The target is an HK97 gp10 family phage protein from Limosilactobacillus.

Target sequence: MSKNFVKLEGITELSNGLKDRTHMSDVKAIVKQNGAELQSKAQDNMDQAYTKGYSTGATKRSTSVRIADRGLTAIVGPHTKYFSYLEYGTRFMDAKPTLGPALTYQALRFVDQLNRLFM

Starting minibinder sequence: DPPLVGDPEAGYNYFPPGYAGLRAFILQAHVRIFRRIVKKIPKNSKRGRRARKGLRKLERRARRARRAARRARRRAQ

Predicted starting complex, target first:
């Protein structure tokens, strides 16, 4: 299976184990909001990193958010065939990381918001 | 070949070492949160047993993610 995506995940076991219905809508909202922010941040990074000649906007436009696991996981990534070459580089092209840096930032916000919710 | 849309559960094996590390970080952080919550629930209750079962599942996932991150770092060296 193709793995061109990052995930905001790890809540499913918590939700199933606790059965805390009063927090379910808040958790799903946090997942949805953080997924959208991650998508937006990745797309902003693409605007900054991708240069003329190979930047047609296709990778940016293909970047999607998919909500999975009954609202408890956000899956974010582009759908172009060549994204991995842009992100990781090739023998002939330097890496232009976009999604990775976005995840680094957004993972911290995601964990912090969940931590505050369950305090 | 560039990755295409895939299984939500399978993404970590394709990512470079940094992404594998970030996934492990996220899961480990959730383990810490879950442990804190579970400590407040009686062990010998139905709710407590269910919560601890969920926590064990998450702990196993986090351990696998940490092993995957170590493997990815070795491949990059």
């Amino acid at each position: 299976m193709s793995k061109n995506f990052v995930k905001l995940e790890g809540i499913t076991e918590l939700s199933n184990g606790l059965k805390d219905r009063t927090h379910m809508s808040d958790v799903k909202a946090i997942v949805k909001q953080n997924g959208a922010e991650l998508q937006s941040k990745a797309q902003d990074n693409m605007d900054q990193a991708y240069t003329k000649g190979y930047s047609t906007g296709a990778t940016k436009r293909s970047t999607s958010v998919r909500i999975a696991d009954r609202g408890l996981t956000a899956i974010v990534g582009p759908h172009t065939k060549y994204f991995s070459y842009l992100e990781y580089g090739t023998r002939f092209m330097d890496a232009k990381p976009t999604l990775g840096p976005a995840l680094t930032y957004q993972a911290l916000r995601f964990v912090d918001q969940l931590n505050r919710l369950f305090m | 070949d560039p990755p295409l849309v895939g299984d939500p559960e399978a993404g970590y094996n394709y990512f470079p070492p940094g992404y594998a590390g970030l996934r492990a970080f996220i899961l480990q952080a959730h383990v810490r949160i879950f442990r804190r919550i579970v400590k407040k629930i009686p062990k010998n209750s139905k709710r407590g047993r269910r919560a601890r079962k969920g926590l064990r599942k998450l702990e196993r996932r986090a351990r696998r993610a940490r092993r995957a991150a170590r493997r990815a770092r070795r491949r990059a060296q």

Every structure and outcome described here is a computed prediction, not a laboratory measurement.

The first step edits the starting binder, our initial reference, with p.Arg50Val and p.Arg61His: a worse predicted binder. In helix 2, Val50 drops an unfavorable approach to the target's like-charged Lys19, but His61 replaces salt bridges to the target's Glu9 and Glu13 with a hydrogen bond to Glu13. The pose shifts, and the lost charge pairing may outweigh any relief. The reference stands.

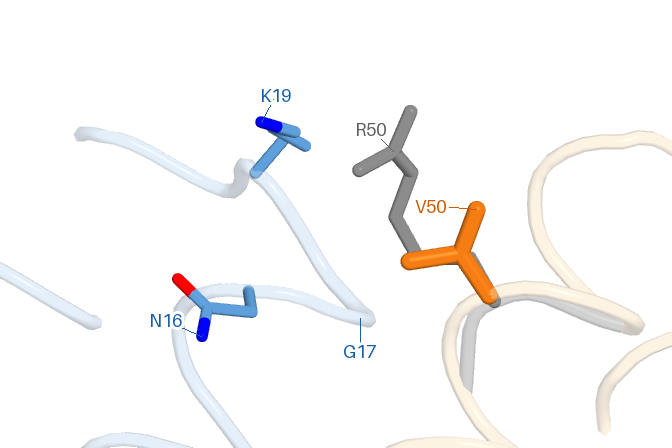
p.Arg50Val near target Asn16, Gly17 and Lys19, with the old side chain gray, the new one orange and the target's residues blue. Only one of the repeated predictions is pictured each time, with dashes for its possible hydrogen bonds; some don't hold up in repeat predictions, and the text doesn't count them.

Our calculations indicate that p.Phe25Glu with p.Arg36Lys strongly disfavors complex formation. In the reference's helix 1, Phe25 rests against target Leu108 and Arg36 hydrogen-bonds to target Asn115. The variant cannot be placed reliably and is dropped. A charge facing leucine is a plausible cause, though the shorter lysine may contribute.

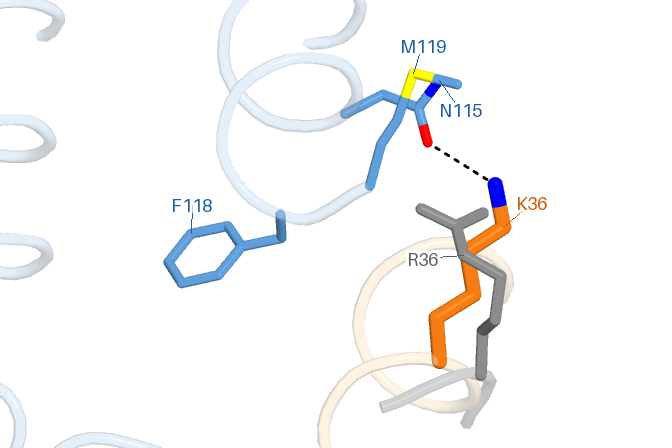
p.Arg36Lys beside target Asn115, Phe118 and Met119.

The variant with p.His30Glu and p.Gly54Ala is predicted to bind far more strongly than the reference. In helix 1, Glu30 gives up histidine's hydrogen bond to the backbone of target Glu9, keeps touching Gly10 and reaches Ile11 and Leu114. In helix 2, Ala54 settles against target Glu13, which glycine only grazed, and alanine generally stabilizes helices. The pose shifts, bringing binder Ile26 onto target Val111. Closer packing may explain the gain, though neither edit is tested alone. Both enter the new reference.

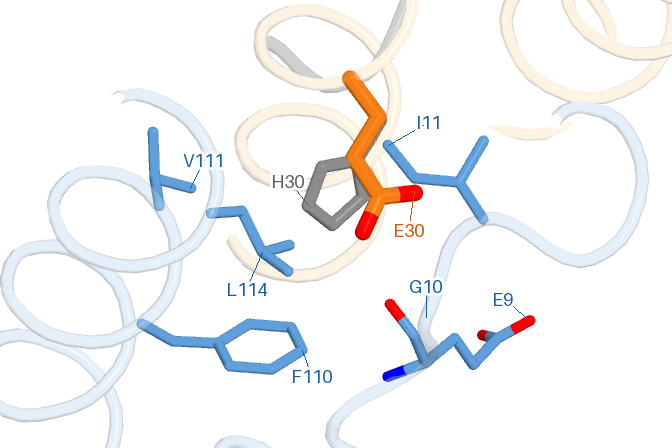
p.His30Glu among target Glu9, Gly10, Ile11 and Leu114.

Next come p.Ala29Lys and p.Ile33Ala: a far worse binder by prediction, with no dependable placement. In the reference's helix 1, Ala29 sits against target Val111, while Ile33 spans target Leu114, Asn115 and Phe118. Lysine probably crowds a tight spot and alanine probably leaves a hollow. Neither is kept.

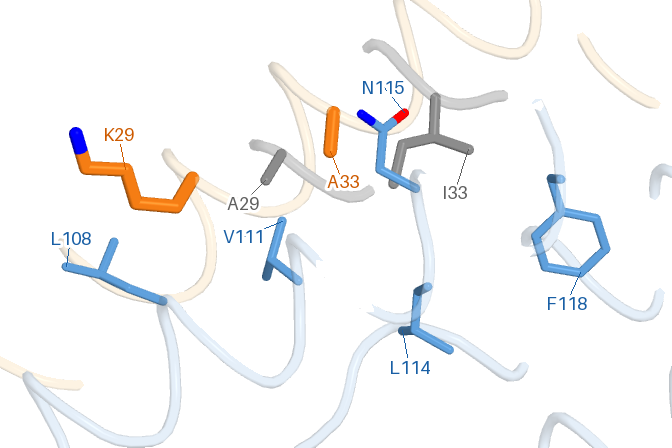
p.Ile33Ala and p.Ala29Lys facing target Val111, Leu114, Asn115 and Phe118.

The calculations indicate that p.Tyr12Phe with p.Ile37Glu disfavors the complex. The binder's loop residue 12 loses its hydroxyl and its contact with target Pro97. Glu37, in helix 1, still touches target Leu18 and Phe118, but a carboxylate is likely a poor partner for these greasy side chains. The reference is unchanged.

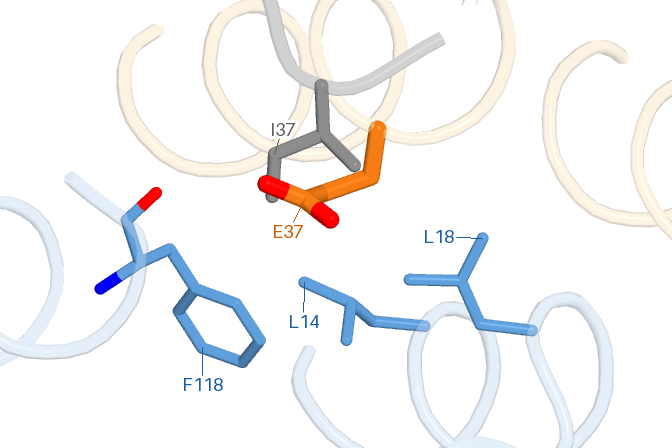
p.Ile37Glu beside target Leu14, Leu18 and Phe118.

With p.Tyr19Arg and p.Leu22Glu, modelled binding is far weaker than the reference's. Early in helix 1, Tyr19 normally covers target Val6 and Leu103, and Leu22 meets target Leu103 and Thr104. Putting charges on this largely nonpolar patch may be why no convincing complex emerges. Both edits are discarded.

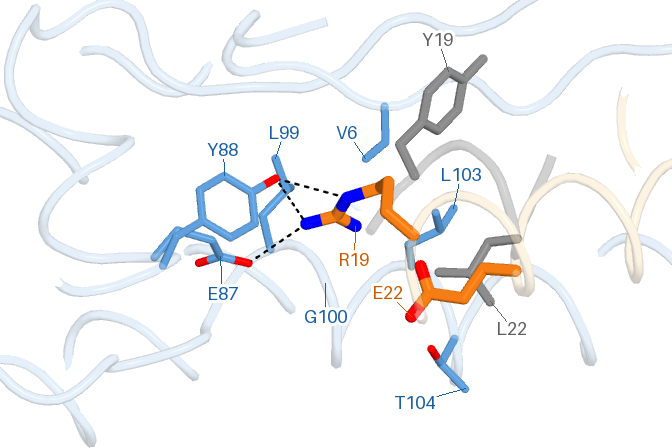
p.Tyr19Arg and p.Leu22Glu near target Val6, Leu103 and Thr104.

Now p.Phe25Glu returns, paired with p.Arg36His: a worse predicted binder. Phe25 lies across target Ala107, Leu108 and Val111, whereas Glu25 finds no lasting partner. His36 trades the hydrogen bond to target Asn115 for contact with Met119, and the pose moves. Both pairings with Glu25 suggest that the ring matters, but both also remove Arg36. The reference stays.

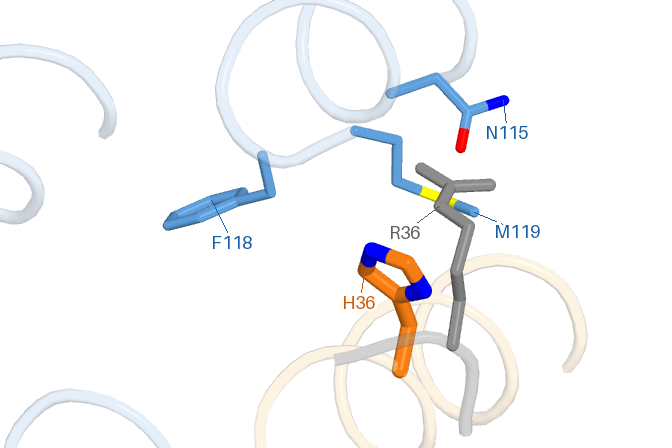
p.Arg36His near target Asn115, Phe118 and Met119.

Our calculations show p.Leu22Phe with p.Ile33Val strongly disfavoring association. Phe22 keeps leucine's partners, target Leu103 and Thr104, although the larger ring may contribute to a shift in pose. Val33 retains target Asn115 but loses Leu114 and Phe118, suggesting that it is too short to fill the site. The pair is set aside.

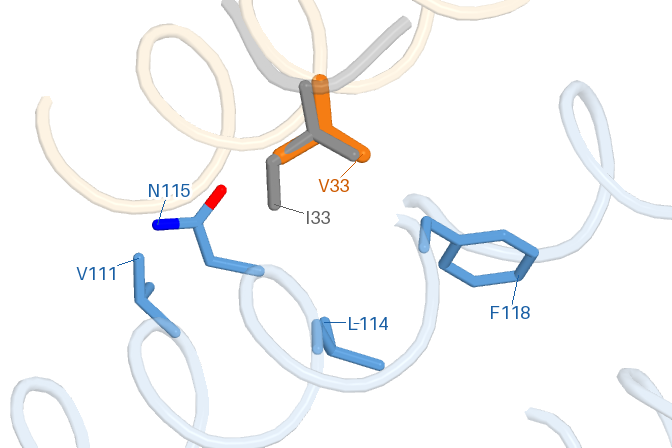
p.Ile33Val opposite target Leu114, Asn115 and Phe118.

The variant carrying p.Tyr12Arg and p.Arg47Ser is expected to bind more strongly than the reference. Arg12 leaves target Pro97 and only brushes Lys3, while Ser47, in helix 2, skims target Gly17 much as arginine did. These faint contacts do not explain the gain, which may come from the accompanying shift in pose. Binder Pro16 now meets target Tyr88, binder Phe34 reaches target Ile11, and binder Arg61 hydrogen-bonds to the backbone of target Gly10. This variant becomes the reference.

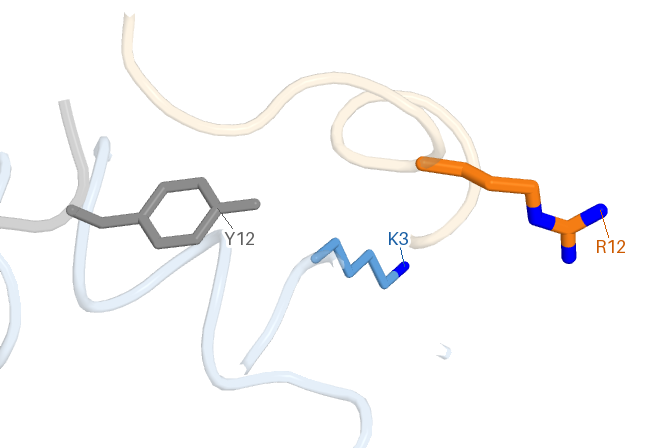
p.Tyr12Arg near target Lys3, with the old binder laid onto the new pose.

The following step brings p.Leu22Met and p.Arg36Met: a worse binder in the model. Met22 preserves contact with target Leu103 and Thr104, but Met36 cannot reproduce the hydrogen bond to target Asn115 and touches Met119 instead. The pose shifts, parting binder Pro16 from target Tyr88 and binder Ile26 from target Val111. Either edit could be responsible, and neither is retained.

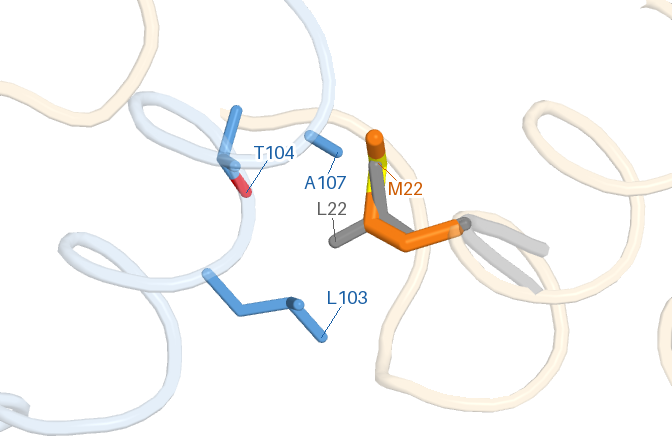
p.Leu22Met against target Leu103, Thr104 and Ala107.

Calculation indicates that p.Arg12Gln with p.Ile33Leu strongly disfavors the complex. Gln12 gives up only a glancing contact with target Lys3. Leu33 holds target Leu114 and Phe118 but loses Asn115, and binder Phe25 and Ile26 both come away from target Val111. Leucine matches isoleucine in size but branches differently, so shape may matter here. The reference holds.

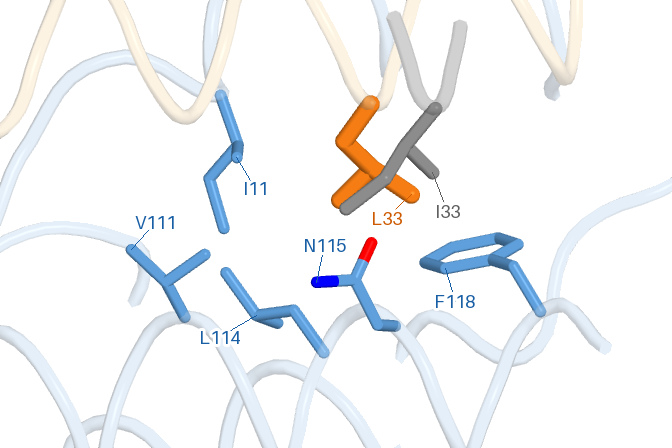
p.Ile33Leu among target Val111, Leu114, Asn115 and Phe118.

For the variant with p.Ile37Met and p.Ala54Val, predicted binding falls far below the reference's. Met37 keeps target Leu18 and Phe118. Val54 presses on target Glu13 and Gly17, which alanine now only grazes, and binder Arg61 loses its bond to target Gly10. Valine may be too bulky here and suits helices less well, while flexible methionine may fit less snugly than isoleucine. Both are dropped.

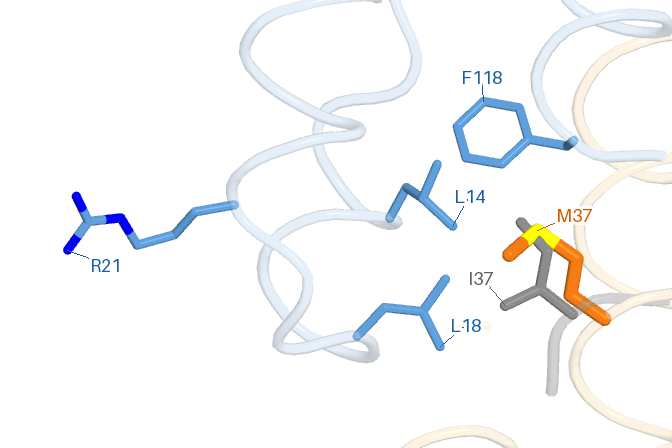
p.Ile37Met beside target Leu14, Leu18 and Phe118.

Then come p.Leu22Met and p.Phe34Trp: a far worse predicted binder. Met22 again keeps its neighbors. Trp34, in helix 1, retains target Leu14 and Leu18 but loses Ile11, as does binder Glu30, and the Arg61 bond to target Gly10 disappears. The larger ring plausibly pushes the binder into its altered pose, although methionine may share the blame. The reference is kept.

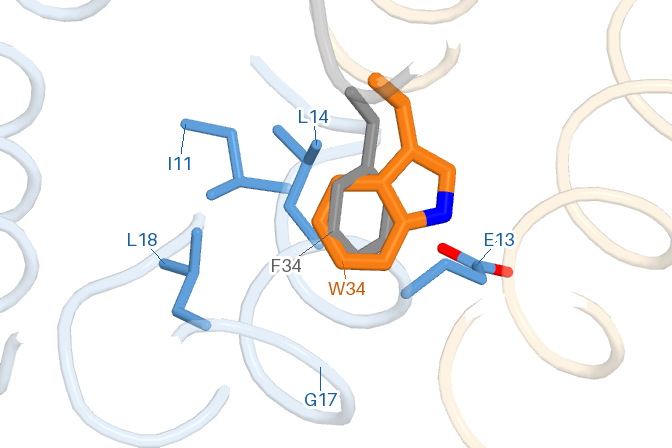
p.Phe34Trp among target Ile11, Leu14 and Leu18.

Our calculations indicate that p.Val5Ser with p.Arg23Tyr is about neutral toward complex formation. Ser5, in the binder's opening loop, loosens contact with target Phe92. Tyr23, in helix 1, exchanges a salt bridge to target Glu9 for a hydrogen bond and also lies against Lys7. Binder Tyr19 gains a hydrogen bond to target Glu87, while Arg61 loses its bond to target Gly10. Gains and losses may cancel, and the reference remains.

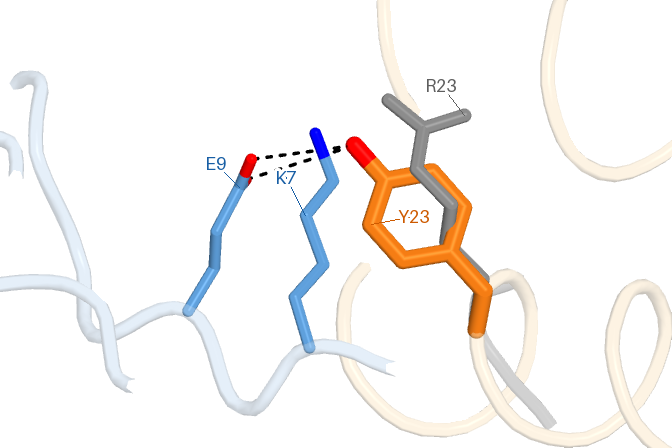
p.Arg23Tyr beside target Lys7 and Glu9.

The variant with p.Ile33Tyr and p.Ala54Glu is computed to bind far less strongly than the reference, and its position is unresolved. Tyrosine may overfill isoleucine's place against target Leu114, Asn115 and Phe118, while Glu54 would bring a negative charge close to target Glu13. Neither edit goes forward.

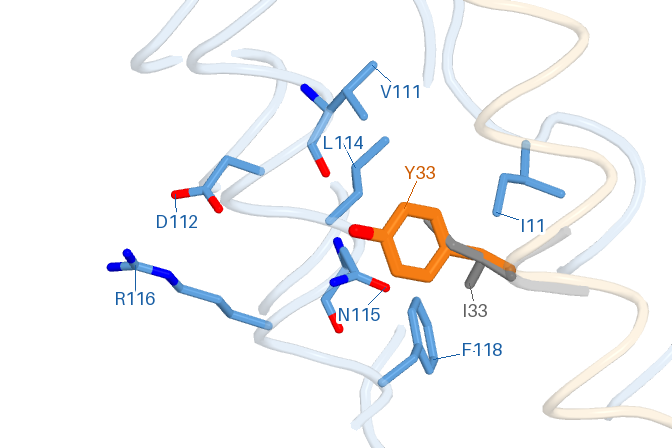
p.Ile33Tyr near target Leu114, Asn115 and Phe118, with the variant laid onto the earlier design's pose.

Another step tries p.Pro16Val and p.Tyr19Leu: a worse binder, as predicted by the model. Val16 loses the loop's contact with target Tyr88. Leu19 keeps target Val6 but no longer reaches Leu103 and, lacking a hydroxyl, forfeits the hydrogen bond to the backbone of target Lys7. These losses probably account for the decline, and the reference is unchanged.

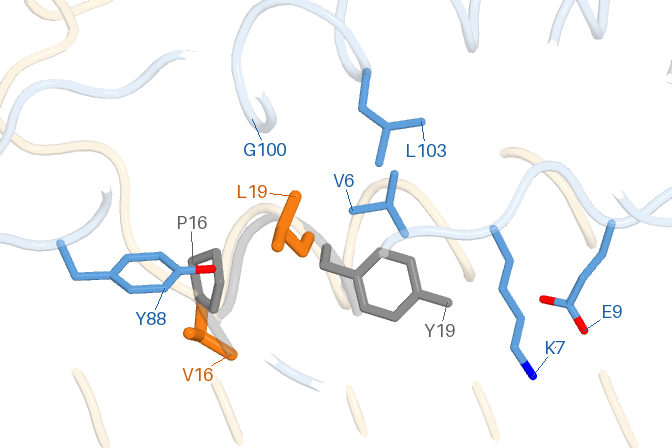
p.Tyr19Leu and p.Pro16Val near target Val6, Lys7, Tyr88 and Leu103.

The best design overall carries p.Tyr12Arg, p.His30Glu, p.Arg47Ser and p.Gly54Ala. It is predicted to bind far better than the starting design, with a confidently modelled interface.

Final sequence: DPPLVGDPEAGRNYFPPGYAGLRAFILQAEVRIFRRIVKKIPKNSKSGRRARKALRKLERRARRARRAARRARRRAQ

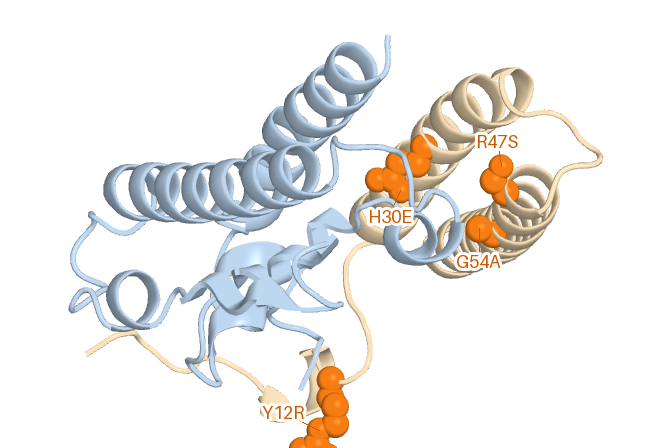
The whole final complex, with the target pale blue, the binder pale orange and the side chains that differ from the start as orange spheres.

Because the edits come in pairs, preferences at single positions are inferences. The predictions favor a closely fitted, mostly nonpolar face on binder helix 1. Tyr19 and Leu22 cover target Leu103; Phe25, Ile26 and a small Ala29 surround target Val111; and Ile33, Phe34 and Ile37 meet the patch formed by target Ile11, Leu14, Leu18, Leu114 and Phe118. Shape appears especially important at binder position 33, where every variant with a replacement, whether smaller, larger or equal in size, fares far worse.

Around this core, the predictions favor binder Pro16 against target Tyr88, Arg36 bonded to target Asn115, Arg61 paired with target Glu9 and Glu13, and Glu30 together with a small Ala54. Binder position 23 appears to accept either arginine or tyrosine as a partner for target Glu9. The predictions discourage new charges at binder positions 19, 22, 25, 29 and 37, extra bulk at 34 and 54, and assuming that one hydrophobic side chain can stand in for another.